The starting design is an antibody Fv modelled against a putative quinol monooxygenase from an unclassified Formosa, possibly just one domain of that protein.

Target sequence: MKNQLSIIAKISAKAEHTEFVKDALLHLVKASRPDKGCINYNLLQDNTDKNSFVVYENWKDEAALDLHLNTAHFKAFMEKTEGMLSEFTVNKMTMIS

Starting design: VH: QVQLVQSGAEVKKPGSSVKVSCKASGGGSSIGVISWVRQAPGQGLEWMGWIYRRKGETNYAQKFQGRVIITADESSNTAYMELNSLKSEDTAVYYCAKNKLVPAFGTNGRKIGPMDIWGQGTMVTVSS VL: DIVLTQTPLSLPVSLGDQASISCRSSQSLLHSDGSNQLHWYLQKPGQSPKLLIYKASYRDSGVPDRFSGSGSGTDFTLKISRVEAEDLGVYFCSQGTEEYIFTFGAGTKLELK

Predicted complex (target, then binder):
């Protein structure tokens, strides 16, 4: 756990693109779970704002995250959702409990 | 697999204009960000500007500001670069290239990255 | 205005040699997210440029592992562990920091001695 890396990605779709973005995120999750060093990869949708999503990821280390960011499925997500998001923040975090 | 195919070579007189096209095909059809880069014979690479198609936003190198116009046509998946008031020093191969969208951390999870797919180049010769 | 200075401008080699090319930036290329916005391209004779390395150290798809990039801030290096004939050409470093204005170094010609 001492080298483990957590990611919180906060993703809000523009209202007219929410179903497309949700589908793209579901495909990304399915493709990313087998990536080397992926501990888990979870998609959450806000109960109140249906346009708002969180991706919670845990990686063995920074090298595992770097490999994931260079996969074809991650690159495809970046290209397909271009211009469709009102928020896309990504924070690296350390699990402290 | 995106491919970028450019229009053919052109010979122009000083003072005229040239408009080079760059058509994207394959691998989906969406063009995100297209840059234009030129290379004079025997010289290095010189970035001219980019267009961010979905936003309609352009950004130009200061050297070309006021002479270059970069546009895109969504229906034909084609970008264009127009260079006005041509001089002999504008003789060069003109490339279009698609910029990679790369991950970023913090308040913006993506940014405009390097040019990963290049067109074949278009020779523009400016002579009397 | 970010200026990239490449050294050497010409690098004669024998096949099988190790090669090392330097790129120095007039300003830090470290992005606010901690990544270095320095990229490497190869232009083979008669061809369009091809991306080799992005963000200082990441190989683009299909790039052989004999190519490696390193460095941070203002000083960057591209290494070729064993030069092959297909590696000959001109190498350019490039930057595109937070303002998304791209510039190139002058190039380093890798050529047979």
């Amino acid at each position: 756990m001492k080298n483990q890396l957590s990611i919180i990605a906060k993703i809000s779709a523009k209202a007219e693109h929410t179903e497309f973005v949700k589908d793209a995120l579901l495909h990304l999750v399915k493709a990313s779970r087998p990536d080397k060093g992926c501990i888990n990869y979870n998609l959450l949708q806000d109960n109140t704002d249906k346009n708002s999503f969180v991706v919670y990821e845990n990686w063995k280390d920074e090298a595992a995250l770097d490999l994931h960011l260079n996969t074809a499925h991650f690159k495809a997500f970046m290209e397909k959702t271009e211009g469709m998001l009102s928020e896309f923040t990504v924070n690296k975090m350390t699990m402290i409990s | 697999q995106v491919q970028l195919v450019q229009s053919g070579a052109e010979v122009k007189k000083p003072g005229s204009s040239v408009k080079v096209s760059c058509k994207a095909s394959g691998g989906g059809s969406s063009i995100g960000v297209i840059s234009w880069v030129r290379q004079a014979p025997g010289q290095g690479l010189e970035w001219m500007g980019w267009i961010y198609r979905r936003k309609g936003e352009t950004n130009y190198a200061q050297k070309f500001q006021g002479r270059v116009i970069i546009t895109a046509d969504e229906s034909s998946n084609t970008a264009y670069m127009e260079l006005n008031s041509l001089k002999s020093e504008d003789t060069a191969v003109y490339y279009c290239a698609k910029n990679k969208l790369v991950p970023a951390f913090g308040t913006n999870g993506r940014k405009i990255g390097p040019m990963d797919i290049w067109g074949q180049g278009t020779m523009v010769t400016v002579s009397s | 205005d970010i200026v990239l200075t490449q050294t050497p401008l010409s690098l004669p080699v024998s096949l099988g040699d190790q090669a090392s090319i330097s790129c120095r930036s007039s300003q830090s290329l470290l992005h606010s997210d901690g990544s270095n916005q320095l990229h490497w391209y190869l232009q083979k004779p008669g061809q369009s440029p091809k991306l080799l390395i992005y963000k200082a150290s990441y190989r683009d798809s299909g790039v052989p592992d004999r190519f490696s990039g390193s460095g941070s801030g203002t000083d960057f290096t591209l290494k070729i562990s064993r030069v092959e004939a297909e590696d000959l050409g001109v190498y350019f470093c490039s930057q595109g920091t937070e303002e998304y204005i791209f510039t190139f170094g002058a190039g380093t010609k890798l050529e047979l001695k």

Every structure and binding outcome here is computed, not measured. Numbering runs sequentially along each chain, and binder residues are marked VH or VL.

CDR-H3 lies across the target's helices and a neighboring strand. VH Pro103 rests on target Leu69 and Phe74, and VH Phe105 on Leu65, Leu69, Val90 and Lys92. VH Gly106 and Gly109 make backbone hydrogen bonds with the strand, while VH Arg110 lies against target Met78 and Phe88. To one side, VH Lys98 and Arg54 form salt bridges with target Glu79 and Glu82. To the other, VL Tyr54 and Tyr58 hydrogen-bond to target Asn70 and Asp66.

Each step mutates the working design, meaning the best so far, and is compared with it.

Problem: In which direction is VH Leu101Asn + VL Tyr58Glu predicted to shift affinity?

Solution: Neither; predicted affinity stays about level, so the working design stands. VH Leu101 lies against target Glu79 and Glu82, whereas asparagine only grazes Met78 and Glu82. VL Glu58 loses the tyrosine's hold on target Asp66, and the VL Tyr54 bond to Asn70 also goes. Two changes may compensate: the VH Gly32 backbone bonds to target Glu82, and VH Lys100 no longer crowds the like-charged target Lys75.

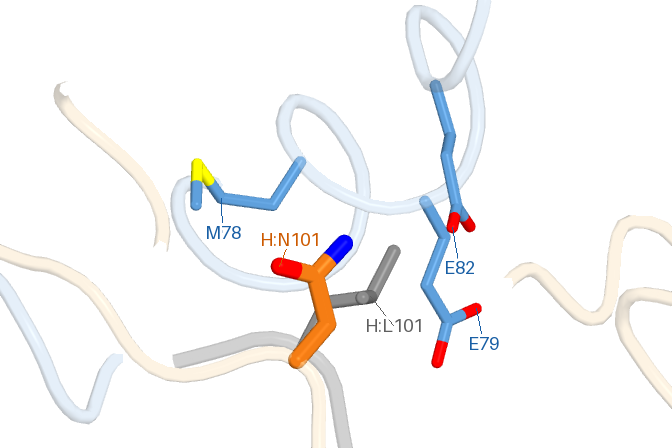
VH Leu101Asn near target Met78, Glu79 and Glu82, with the old side chain gray, the new one orange and target residues blue. Here and below, any dashes link polar atoms that lie close in one sampled model; some don't hold up in repeat predictions, and the text doesn't count them.

Problem: What does VH Arg54Leu + VH Arg110Tyr do to predicted affinity?

Solution: It lowers it sharply, leaving no reliable pose. Leucine cannot reproduce the salt bridge and backbone hydrogen bond from VH Arg54 to target Glu82. Tyrosine may fit poorly where the flexible VH Arg110 bonds to target Thr81. Either change could be responsible.

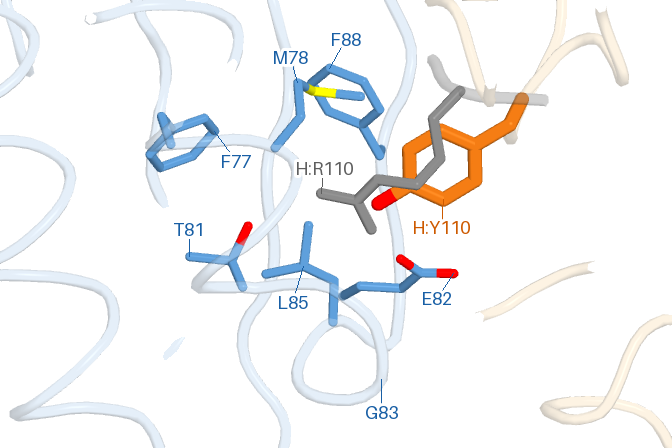
VH Arg110Tyr among target residues including Met78, Thr81 and Phe88.

Problem: How does VH Val102Ile + VL Tyr58Leu alter the modelled interaction?

Solution: It leaves it about the same, and neither mutation is kept. At VH 102, isoleucine skims target Met78 just as valine does. VL Leu58 gives up the hydrogen bond and packing with target Asp66 and only brushes Asn70, again suggesting that the tyrosine is dispensable.

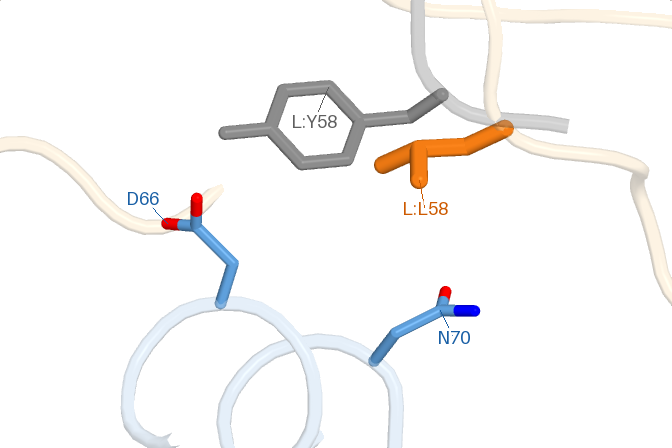
VL Tyr58Leu beside target Asp66 and Asn70.

Problem: How is VH Pro103Lys expected to fare against the working design?

Solution: Far worse, with no dependable placement on the target. The proline sits on target Leu69 and Phe74. Lysine probably forces a charge into this hydrophobic patch, and it also removes a ring that may hold the loop in shape.

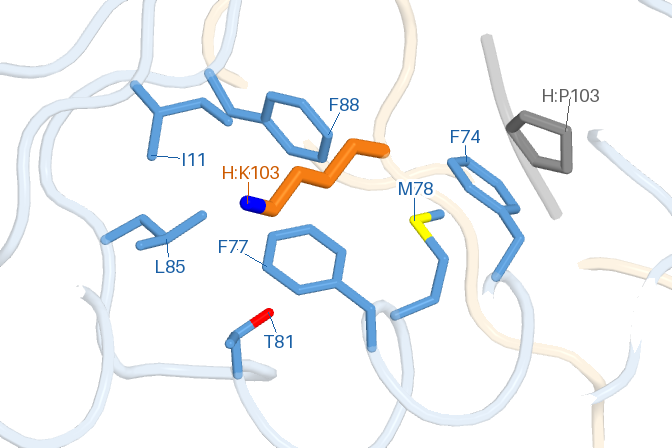
VH Pro103Lys laid onto the earlier pose, near target Phe74, Met78 and Phe88.

Problem: Which way does predicted affinity move with VH Gly106Lys + VL Tyr54Phe?

Solution: Steeply downward, and the pose becomes uncertain. VH Gly106 pairs backbone to backbone with target Val90, an arrangement a long side chain may disturb. Phenylalanine lacks the hydroxyl with which framework residue VL Tyr54 bonds to target Asn70. That bond disappears without net cost in the first step, which casts suspicion on the lysine without proving it.

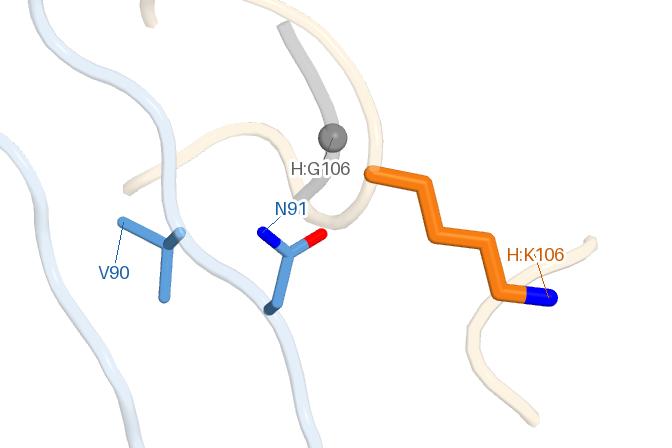
VH Gly106Lys beside target Val90 and Asn91.

Problem: What is the computed effect of VH Asn99Asp on affinity?

Solution: It falls greatly, and no credible pose emerges. VH Asn99 only grazes target Glu79, so its contacts do not explain the loss. A new negative charge might repel that glutamate or unsettle CDR-H3.

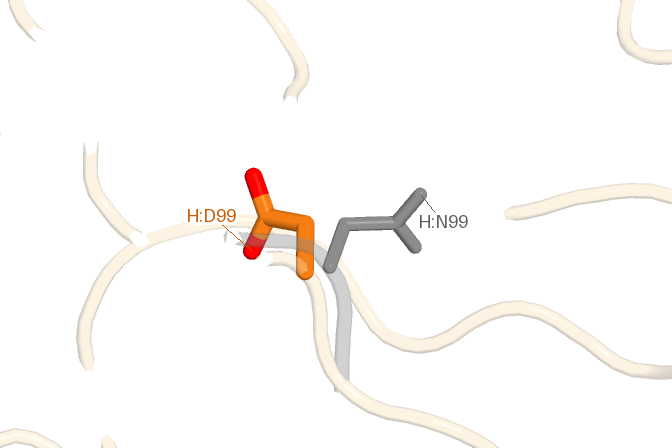
VH Asn99Asp laid onto the earlier pose, with no target residue close enough to draw.

Problem: How does VH Arg54Lys + VH Leu101Arg change the predicted interaction?

Solution: It is greatly diminished, with no settled binding position. Positive charges seem suited to target Glu79 and Glu82, but lysine lacks the reach and broad hydrogen-bonding head of VH Arg54, and arginine may crowd the spot where VH Leu101 packs. Whichever matters more, matching charge is evidently not enough.

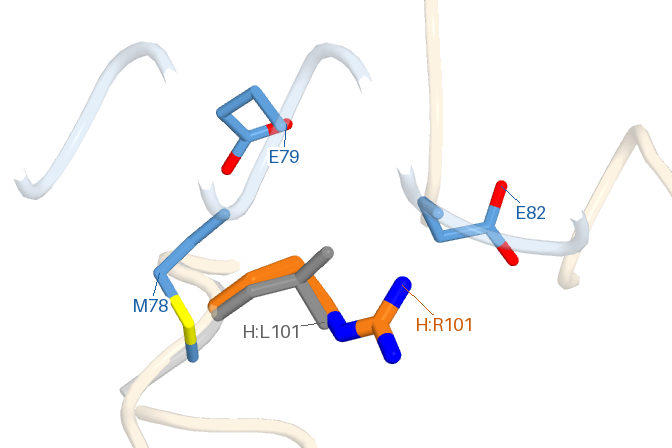
VH Leu101Arg laid onto the earlier pose, near target Met78, Glu79 and Glu82.

Problem: How does VH Ser30Asn compare with the working design in predicted binding?

Solution: It fares about equally and is not adopted. This CDR-H1 serine has no stable contact, and asparagine only just reaches target Glu79, apparently too lightly to matter.

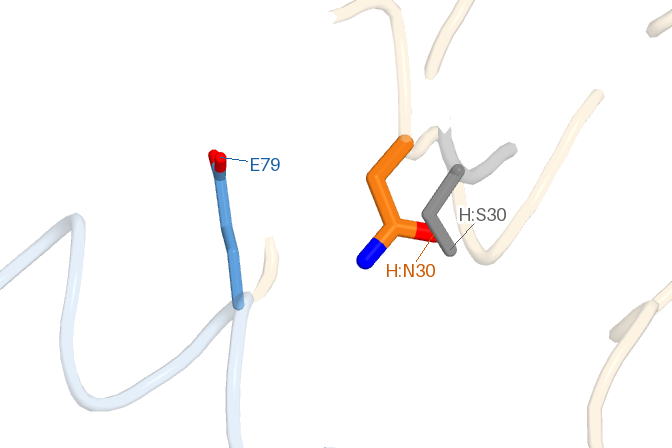
VH Ser30Asn beside target Glu79.

Problem: In which direction is VH Gly28Ala + VH Lys111Tyr expected to shift affinity?

Solution: Upward; affinity likely rises, and both mutations enter the working design. Neither position has a steady target contact before or after, so the effect seems indirect, perhaps through loop shape. VH Lys100 gains a hydrogen bond to target Asn70, VH Leu101 now meets Met78, and VH Pro103 meets Phe88, although VH Arg54 loses its salt bridge to Glu82. Neither mutation can be credited alone.

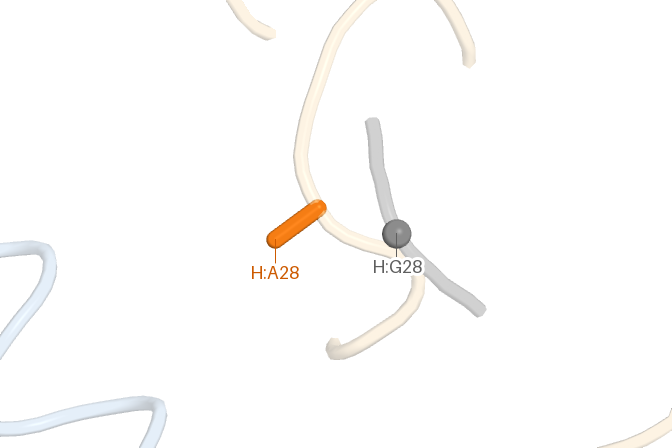
VH Gly28Ala, with no target residue close enough to draw.

Problem: What does VH Phe105Tyr do to predicted affinity?

Solution: It lowers it drastically, and the complex has no trustworthy pose. VH Phe105 nestles against target Leu65, Leu69, Val90 and Lys92. Tyrosine adds only a hydroxyl, but that extra length and polarity probably suit this largely hydrophobic site poorly.

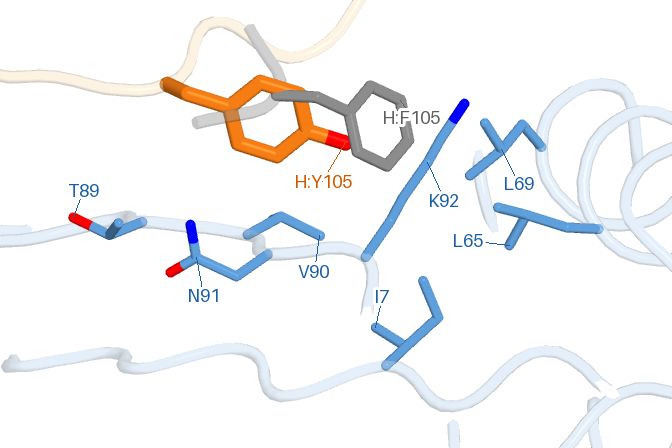
VH Phe105Tyr laid onto the earlier pose, near target Leu65, Leu69, Val90 and Lys92.

Problem: How does VH Gly32Ser + VH Arg54Ser alter the modelled interaction?

Solution: It is severely weakened, with no reliable pose. VH Arg54 bonds to the backbone of target Glu82, which a short serine may struggle to reach. VH Gly32 has no lasting contact, but a side chain there could distort CDR-H1. Their effects cannot be separated here.

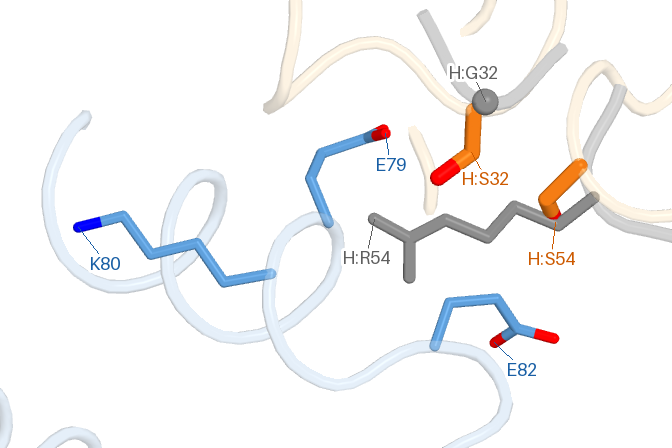
VH Gly32Ser + VH Arg54Ser laid onto the earlier pose, near target Glu79, Lys80 and Glu82.

Problem: How is VH Gly109Ser + VL Tyr58Asn predicted to fare?

Solution: Far worse, without a convincing pose. VH Gly109 makes a backbone hydrogen bond with target Phe88, and VL Tyr58 bonds to and leans on Asp66. Since earlier variants tolerate losing that tyrosine, the glycine is the likelier culprit, perhaps because the loop needs a backbone shape that serine resists.

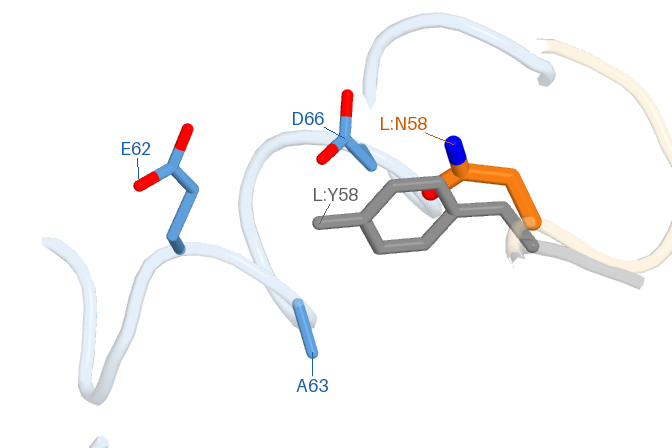
VL Tyr58Asn laid onto the earlier pose, near target Glu62, Ala63 and Asp66.

Problem: Which way does predicted affinity move with VH Val102Gln?

Solution: Upward, and the mutation joins the working design. Valine only skims target Met78, whereas glutamine packs against Leu69. VL Tyr54 also gains a hydrogen bond and packing with target Asp66. A longer side chain without branching near the backbone may reach what valine and isoleucine miss.

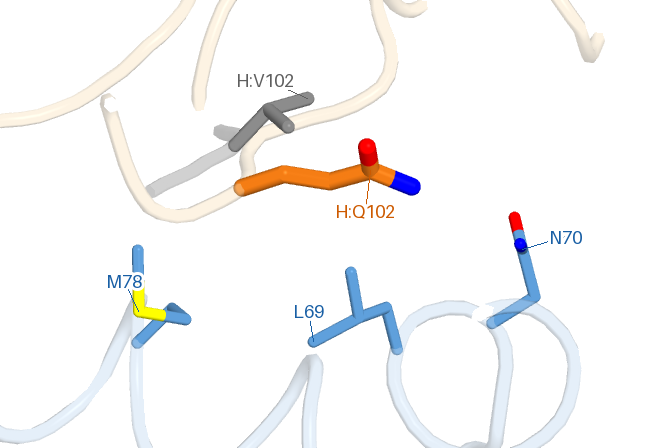
VH Val102Gln near target Leu69, Asn70 and Met78.

Problem: What is the computed effect of VL Tyr58Trp + VL Thr97Leu on affinity?

Solution: It rises, and both mutations are carried forward. VL Tyr58 by now only rests on target Asp66, while the larger tryptophan covers Glu62, Ala63 and Asp66 along the helix. VL 97, in CDR-L3, has no stable contact as either residue. Broader packing is the plausible cause, though the tryptophan is never tested alone.

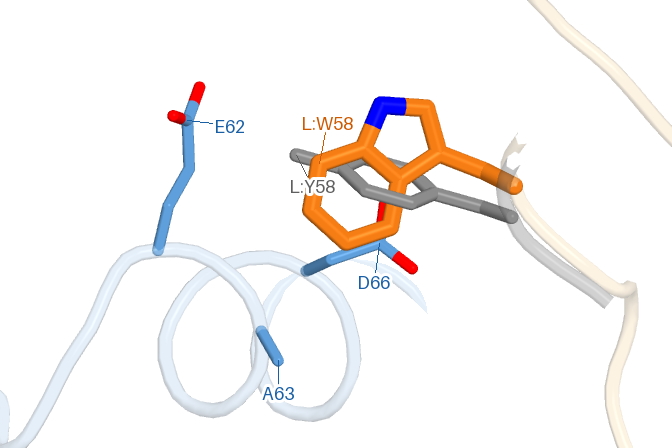
VL Tyr58Trp beside target Glu62, Ala63 and Asp66.

Problem: How does VH Phe105Tyr change the predicted interaction in this newer working design?

Solution: It is diminished, though less than before. Tyrosine keeps the contacts with target Val90 and Lys92 but loses Leu65 and Leu69. This supports the idea that the hydroxyl stops the ring from seating against the leucines.

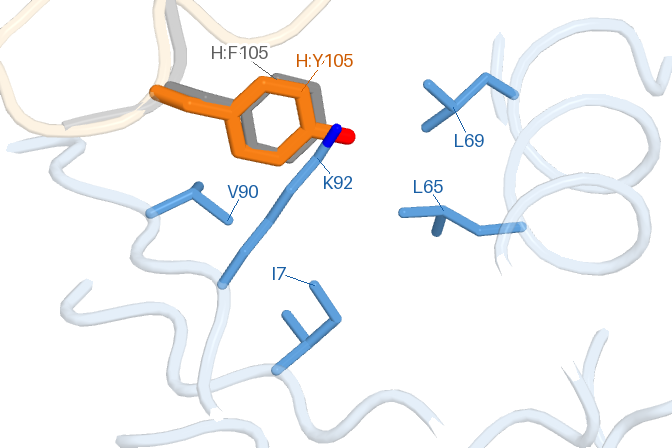
VH Phe105Tyr among target Ile7, Leu65, Leu69, Val90 and Lys92.

Problem: How is VH Arg54Ser + VH Phe105Leu expected to fare?

Solution: Far worse, with no dependable pose. Serine shortens the side chain that lies against target Glu82. Leucine stays hydrophobic but may be too small to span target Leu65, Leu69, Val90 and Lys92 as the ring does. Both could contribute.

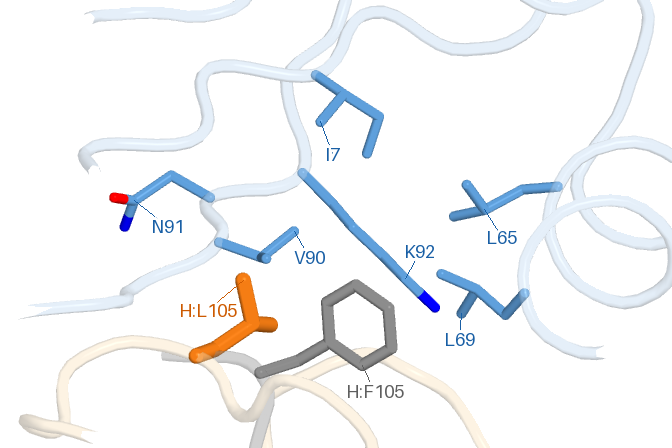
VH Phe105Leu among target residues including Leu65, Leu69, Val90 and Lys92.

Problem: In which direction is VH Ser30Asn + VH Gly109Ser predicted to shift affinity?

Solution: Downward; affinity likely drops. VH 30 now packs against target Glu79 as either residue, but VH Ser109 loses the backbone bond to Phe88. VH Arg110 loses its bonds to target Thr81 and the Met78 backbone, and VH Pro103 slips off Leu69, while VH Asn108 gains contact with Thr89. As VH Ser30Asn alone is neutral in an earlier design, the glycine mutation probably causes the loss.

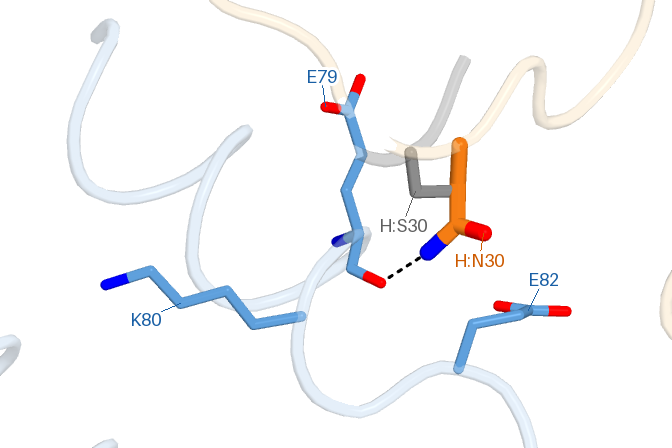
VH Ser30Asn near target Glu79, Lys80 and Glu82.

Problem: What does VH Arg54Ser alone do to predicted affinity?

Solution: It lowers it, and the working design stands. Serine still packs against target Glu82 and even adds a hydrogen bond, so the contacts do not explain the drop; losing a positive charge beside an acidic patch might. The much larger loss when this mutation accompanies VH Phe105Leu suggests that the leucine adds harm of its own.

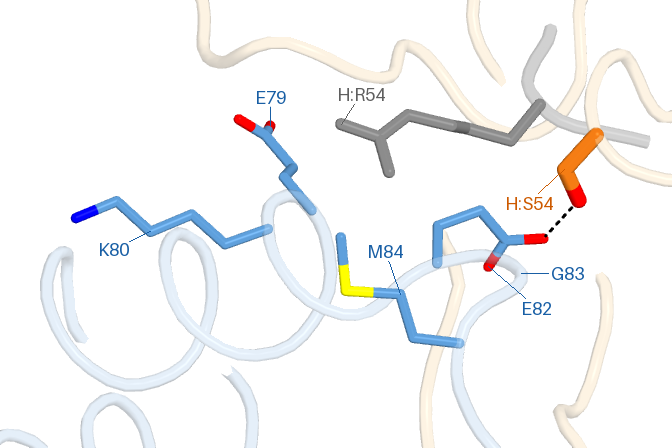
VH Arg54Ser near target residues including Glu79, Lys80 and Glu82.

The best design overall carries VH Gly28Ala + VH Val102Gln + VH Lys111Tyr + VL Tyr58Trp + VL Thr97Leu. It is predicted to bind far better than the start, with a confidently modelled interface.

Final design: VH: QVQLVQSGAEVKKPGSSVKVSCKASGGASSIGVISWVRQAPGQGLEWMGWIYRRKGETNYAQKFQGRVIITADESSNTAYMELNSLKSEDTAVYYCAKNKLQPAFGTNGRYIGPMDIWGQGTMVTVSS VL: DIVLTQTPLSLPVSLGDQASISCRSSQSLLHSDGSNQLHWYLQKPGQSPKLLIYKASWRDSGVPDRFSGSGSGTDFTLKISRVEAEDLGVYFCSQGLEEYIFTFGAGTKLELK

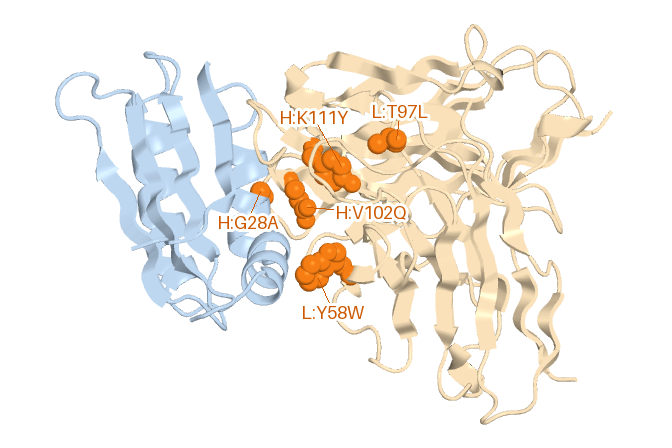
The whole final complex, with the target pale blue, the binder pale orange and side chains that differ from the start as orange spheres.

Against this target, the predictions favor a CDR-H3 that covers the hydrophobic surface formed by target Leu65, Leu69, Phe74, Phe88 and Val90. That means proline at VH 103 and phenylalanine at VH 105, with glutamine at VH 102 reaching Leu69. Glycines at VH 106 and 109 appear to suit backbone pairing with target Val90 and Phe88, and arginine at VH 110 links Met78, Thr81 and Phe88, though these positions are mutated only in pairs.

Around that core, the predictions favor arginine at VH 54 beside target Glu82. The final model also pairs VH Lys98 with target Glu79 and VH Asp116 with Lys75. On the light chain, VL Tyr54 bonds to target Asp66 and Asn70, and a broad aromatic at VL 58 seems to help by covering the helix from Glu62 to Asp66.

The predictions argue against lysine or an added hydroxyl in the hydrophobic core, aspartate at VH 99, shortening VH Arg54, and side chains on the two strand-pairing glycines.